# A nanobody against a Bacillus DUF2642 protein

The target is a DUF2642 domain-containing protein from Bacillus, possibly a single domain of it. The binder is a 125-residue nanobody.

Target sequence: MSNEQVNLFSIIDAYVYQSFSSIIGEMVVVQTTQGSLRGVLKTVMPDHLVVEISNRPFYIRTTEVVWVSPE

Starting nanobody: DVQLVESGGGSVQAGGSLRLSCAASGKTSSIFAMGWFRQAPGKEREGVAAGLTSSGTTYYADSVKGRFTVSLDNAENTVYLQMNSLKPEDTALYYCAATSAIPVPRYIFANYQYWGQGTQVTVSS

The site combines a helical face (Y15, V16, S19, F20, I23), a strand (V66 to P70) and the loop residues D13, T33 and V65. At the start, the binder's CDR2 rests on Y15, while its CDR3 touches the helix and pairs with the strand through backbone hydrogen bonds. Numbering is sequential along each chain and follows no antibody scheme.

All structures, and all verdicts on whether binding rises, falls or holds, come from computation, not measurement. Each design is compared with its parent, the best design up to that point.

## CDR3 between helix and strand

Design 1 evaluates I to L at position 102. This binder is predicted to bind more weakly than the parent. I102 lies against the target's S19, F20 and I23 and shares a backbone hydrogen bond with V68. The leucine version cannot be placed reliably. Isoleucine's beta branch favors an extended backbone, which may suit this pairing.

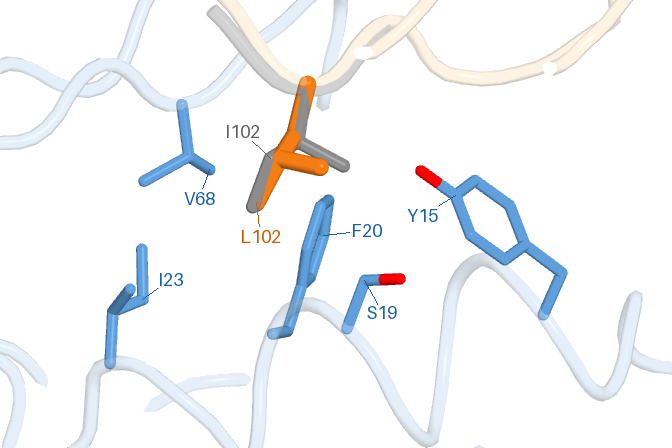
I102L near target Y15, S19, F20, I23 and V68, with the old side chain gray, the new one orange and target residues blue. Dashes in these pictures mark polar contacts in a single prediction; the text counts only contacts that most of the models share.

Design 2 combines A to M at position 101 with A to S at position 110. The computed outcome is strongly negative for binding. A101 sits against the target's W67 and S69, while A110 has no lasting contact. The variant gives no dependable complex, so neither substitution can be singled out.

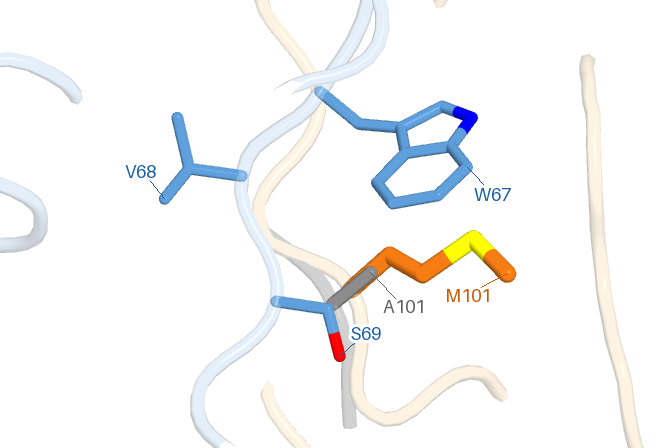
A101M beside target W67, V68 and S69.

## CDR2 and the strand-facing side of CDR3

In design 3, S to G at position 54 and A to S at position 110 leave the modelled hold on the target much tighter. Position 54 grazes the target's Y15 before and after, and S110 now brushes V66 and W67. The binder's V104 gains F20, while its I102 loses I23. These small shifts do not explain so large a gain, though glycine may let CDR2 settle more comfortably. Both substitutions carry forward. Since serine is acceptable here, methionine becomes the likelier problem in design 2.

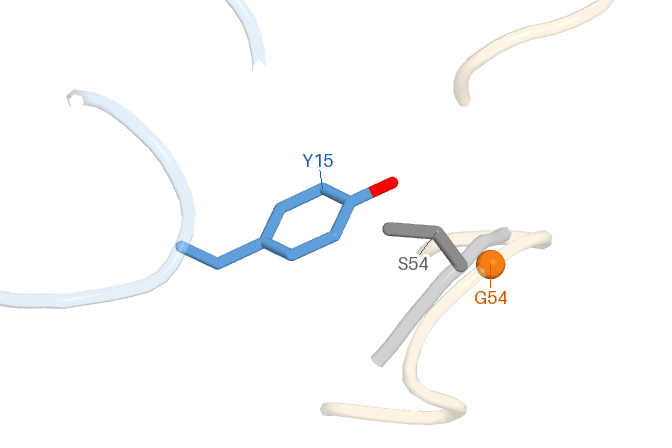
S54G beside target Y15.

Design 4 changes P to I at position 103, and the predicted interaction is reinforced. Proline only skims the target's V16, V66 and W67, whereas isoleucine packs against W67, plausibly giving its indole ring a better hydrophobic partner. The binder's G54 gains a backbone hydrogen bond to Y15 and I102 recovers I23, although V104 loses F20. This becomes the parent.

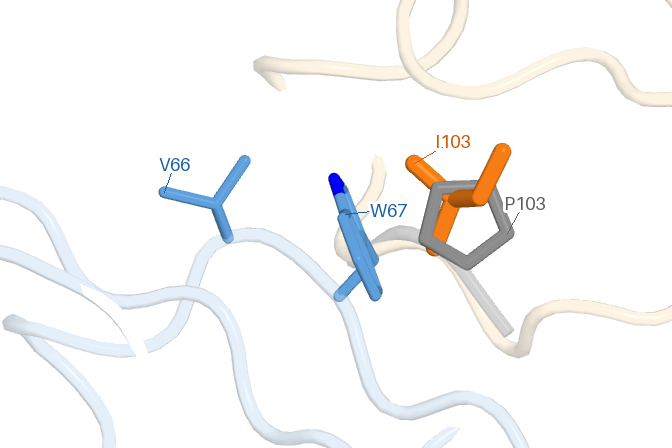
P103I beside target V66 and W67.

Design 5, G to T at position 54 with P to V at position 105, is a large predicted regression. T54 packs and hydrogen-bonds with the target's Y15, where glycine bonded through its backbone. P105 lies against D13 and V16, but valine only grazes V16. Losing proline's fit and rigidity, or glycine's backbone freedom, could outweigh the added packing.

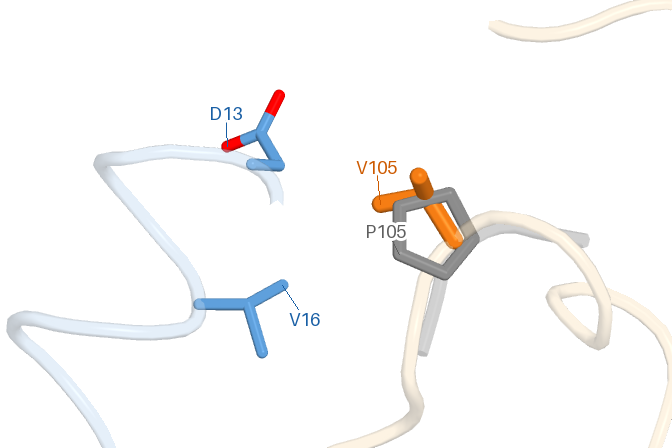
P105V beside target D13 and V16.

Design 6 evaluates S to A at position 110 with Y to P at position 112. It is expected to bind more weakly than the parent. Position 110 still brushes the target's V66 but leaves W67, and 112 stays out of steady contact. The binder's G54 loses its bond to Y15, N111 loses W67, and A101 trades S69 for W67. V104 and Y107 pick up F20 and T33, respectively. Such scattered changes suggest a shifted loop, perhaps because proline restricts its backbone.

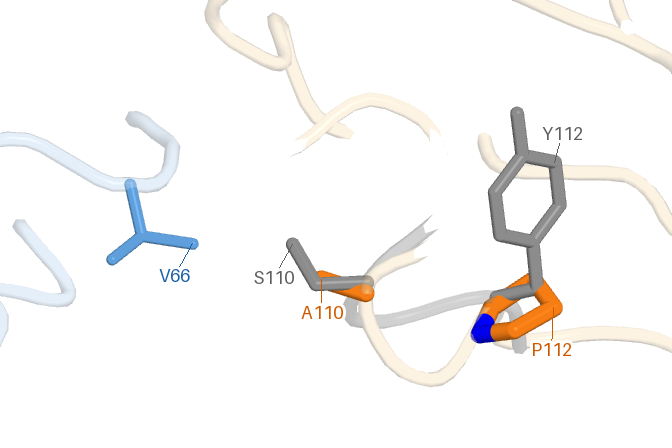
S110A and Y112P with target V66, the old binder laid onto the new pose.

Design 7 pairs V to I at position 104 with Y to Q at position 107, and computes as strongly negative for binding. I104 keeps valine's packing on the target's V65 and V66 and its backbone bond to V66. Q107 touches V66, as tyrosine did. Contact with V16 passes from the binder's P105 to I102. The contacts hardly account for the drop. An extra carbon may crowd position 104, or glutamine may cover V66 less well than a ring.

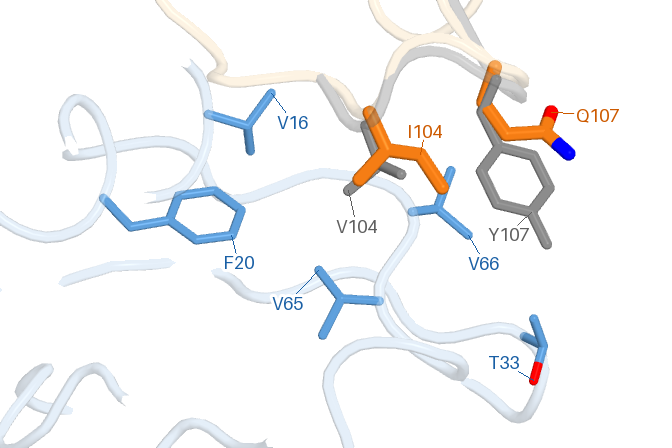
V104I and Y107Q among target V16, F20, T33, V65 and V66.

## The helical face and its flanking contacts

In design 8, F to N at position 32 and G to A at position 54 leave the predicted hold looser. In this parent, CDR1's F32 rests on the target's Y15 and S19, while asparagine merely grazes Y15. A54 lacks glycine's backbone bond to Y15, and the binder's S55 also loses that residue. The exposed tyrosine ring probably needs more cover than this pair provides.

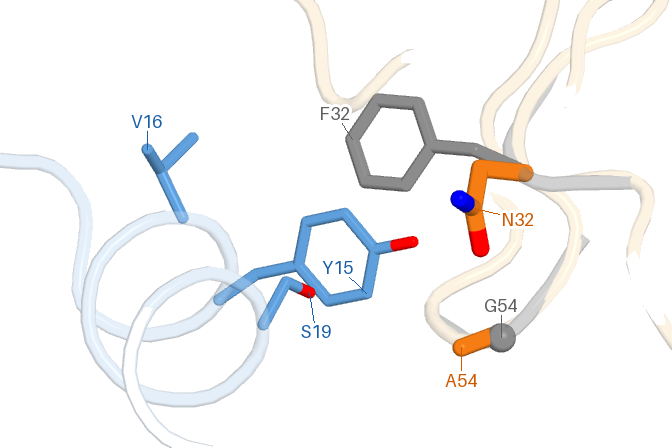
F32N and G54A near target Y15, V16 and S19.

Design 9 changes F to Y at position 32 and Y to F at position 107, and the modelled interaction is severely undermined. The parent's rings touch the target's Y15 and S19 (from 32) and V66 (from 107). One hydroxyl is added and another removed, and no trustworthy pose results to show which matters.

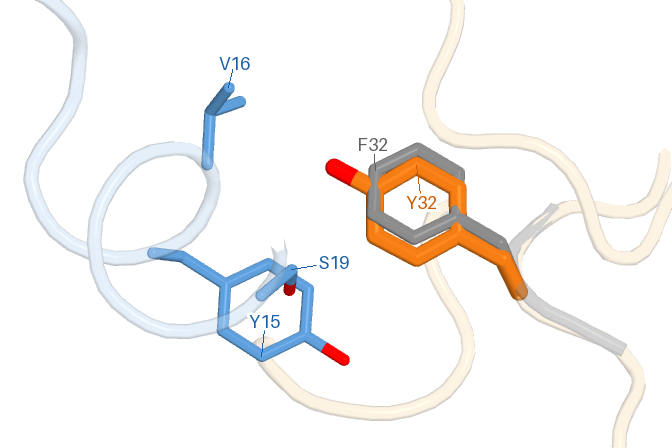
F32Y near target Y15, V16 and S19, the variant laid onto the earlier design's pose.

Design 10, G to Y at position 54 with I to K at position 102, is a large computed regression. Its placement is uncertain, so neither the bond to the target's Y15 nor the contacts of position 102 can be followed. Lysine would bring a charge toward the hydrophobic F20 and I23, and tyrosine adds bulk where there was no side chain. Either could be costly.

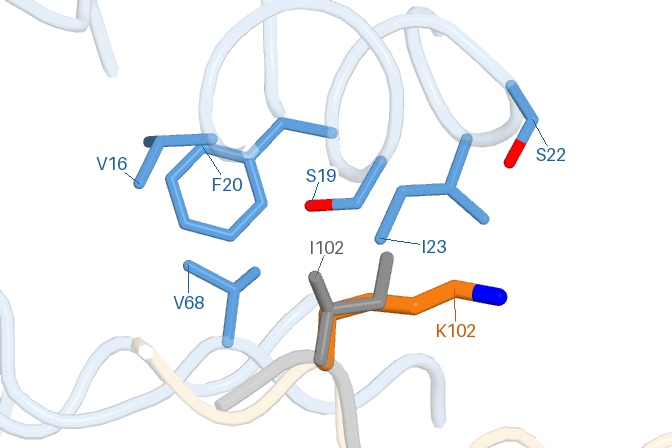
I102K among target V16, S19, F20, S22, I23 and V68.

Design 11 evaluates A to R at position 101 with I to L at position 102. Predicted binding is weaker than the parent's. R101 lies on the target's W67 instead of S69. L102 keeps S19, F20 and the backbone bond to V68, but packs on V68 in place of I23. The binder's V104 gains F20, and Y107 reaches V65 and bonds to the T63 backbone, while G54 loses its bond to Y15. Together with design 1, this suggests leucine fits less well than isoleucine, though arginine may contribute.

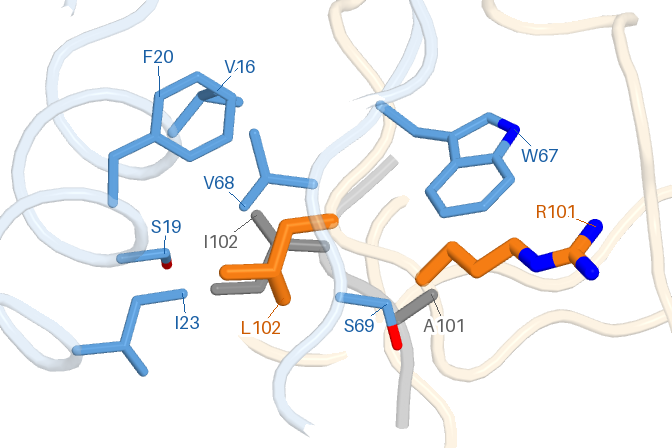
I102L and A101R among target V16, S19, F20, I23, W67, V68 and S69.

## Edges of the site

Design 12 combines S to R at position 55 with A to T at position 101, and the computed outcome is roughly flat for binding. R55 keeps the contact with the target's Y15 and adds a salt bridge to D13. T101 keeps S69, hydrogen-bonds to it and also touches W67. The new polar bonds may only repay the cost of shedding water. The parent stays.

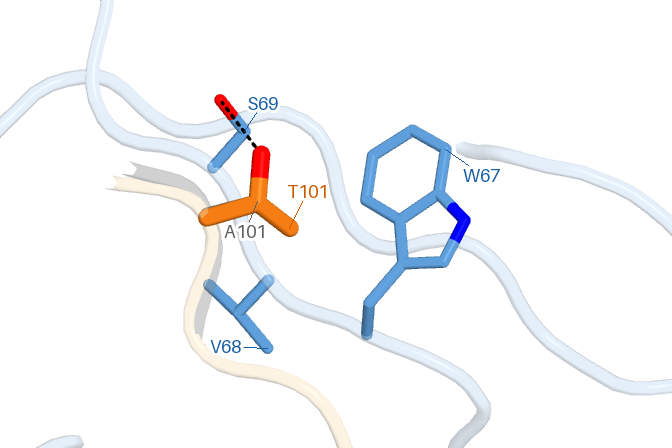
A101T beside target W67, V68 and S69.

In design 13, G to V at position 54 and S to G at position 55 leave the expected hold far looser. V54 retains the backbone bond to the target's Y15 and adds packing, but G55 loses serine's contact with that ring. As with T54, more contact from position 54 accompanies a worse prediction, hinting that backbone freedom matters more there.

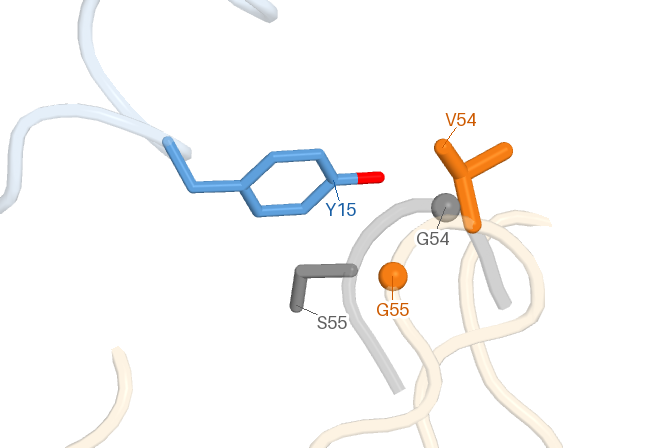
G54V and S55G beside target Y15.

Design 14 changes A to S at position 101 and I back to P at position 103, and the predicted interaction is undermined. S101 keeps the target's S69, but proline again only skims V16, V66 and W67. The binder's G54 loses its Y15 bond, I102 loses I23 and V104 regains F20. A new hydrogen bond from binder Y59 to target D13 does not rescue the design. This largely reverses design 4, pointing to proline as the cause.

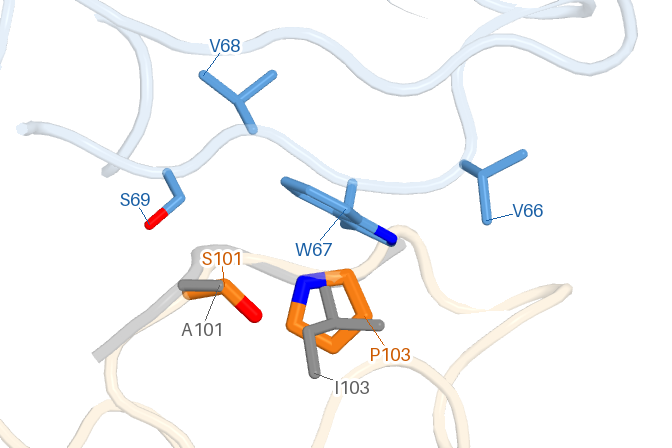
A101S and I103P beside target V66, W67, V68 and S69.

## CDR1 and CDR3 at the helix

Design 15, F to Y at position 32 with Y to F at position 112, is a predicted improvement on the parent. Y32 covers the target's Y15 and S19 as phenylalanine did, and position 112 still has no steady contact. The contacts leave the gain unexplained, and both substitutions carry forward. Because Y32 is accommodated here, suspicion in design 9 falls on the loss of the Y107 hydroxyl.

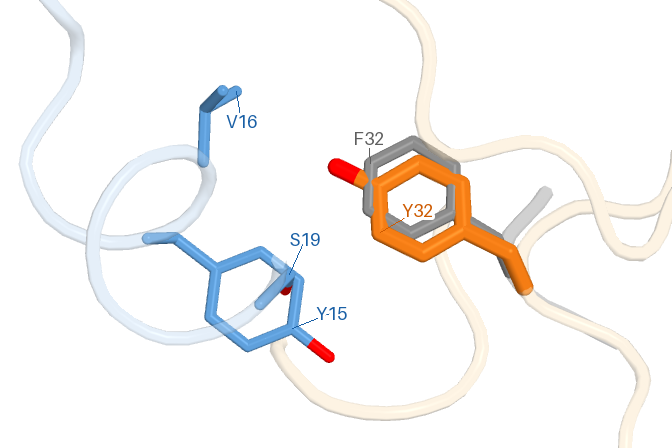
F32Y beside target Y15, V16 and S19.

Design 16 evaluates P to K at position 105. This binder is modelled to bind more weakly than the parent. Proline sits against the target's D13 and V16, whereas lysine makes no lasting contact, even with the acidic D13. A compact, rigid ring seems to serve better than a flexible charge.

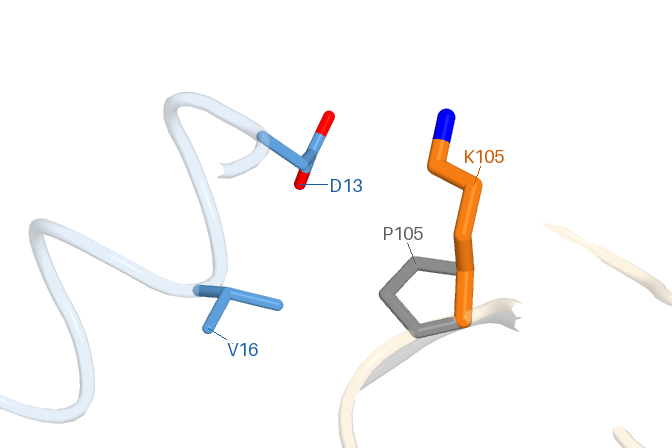
P105K near target D13 and V16.

Design 17 pairs Y to S at position 32 with P to K at position 105, and the computed outcome is strongly negative for binding. The parent's residues cover the target's Y15 and S19 (from 32) and D13 and V16 (from 105), and the variant finds no convincing pose. K105 alone costs less, so serine appears to add damage, probably by uncovering the helix.

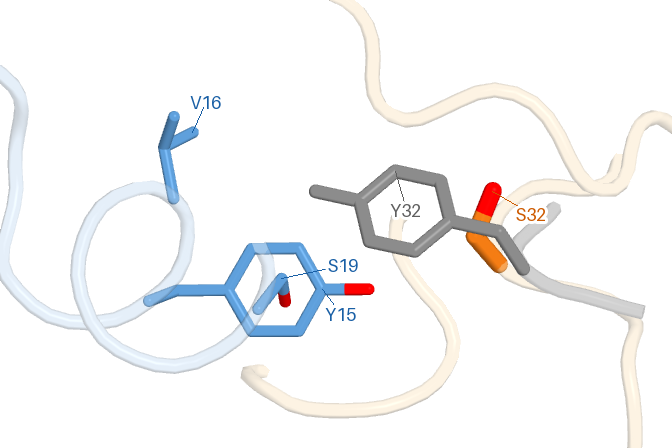
Y32S near target Y15, V16 and S19.

## What the target wants

The best design overall is design 15, predicted to bind far better than the start, with a confidently modelled interface. It carries F32Y, S54G, P103I, A110S and Y112F.

Final nanobody: DVQLVESGGGSVQAGGSLRLSCAASGKTSSIYAMGWFRQAPGKEREGVAAGLTGSGTTYYADSVKGRFTVSLDNAENTVYLQMNSLKPEDTALYYCAATSAIIVPRYIFSNFQYWGQGTQVTVSS

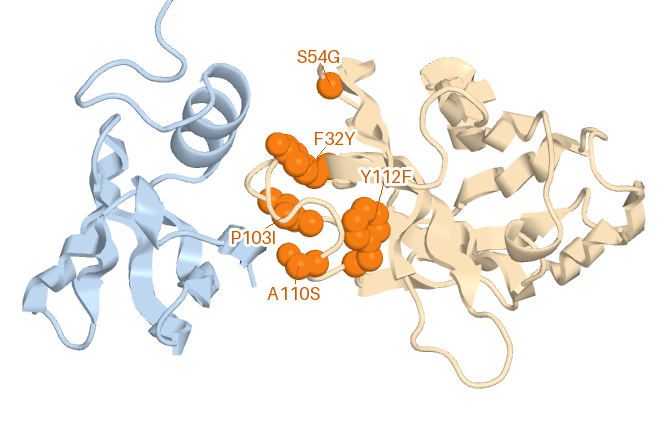
The final complex, with the target pale blue, the binder pale orange and side chains that differ from the start as orange spheres.

The predictions favor a hydrophobic CDR3 paired with the target's strand through backbone bonds from binder I102 to V68 and binder V104 to V66. Isoleucine suits position 102, against S19, F20 and I23, and position 103, against W67. Valine at 104 covers V65 and V66, proline at 105 meets D13 and V16, and tyrosine at 107 rests on V66. The binder's A101 and Q113 meet S69, and its N111 touches W67.

At the target's Y15, the predictions favor an aromatic residue at binder position 32, supported by L52 and S55, with glycine at 54. S110 and F112 each arrive with another substitution, so their separate value is unknown.

The clearest substitutions to avoid are leucine at 102, proline at 103 and lysine at 105. Small polar residues at 32, larger residues at 54, long side chains at 101 and replacements for V104 or Y107 also accompany weaker predicted binding, though always alongside other changes. Added polar bonds at the edges bring no clear predicted benefit.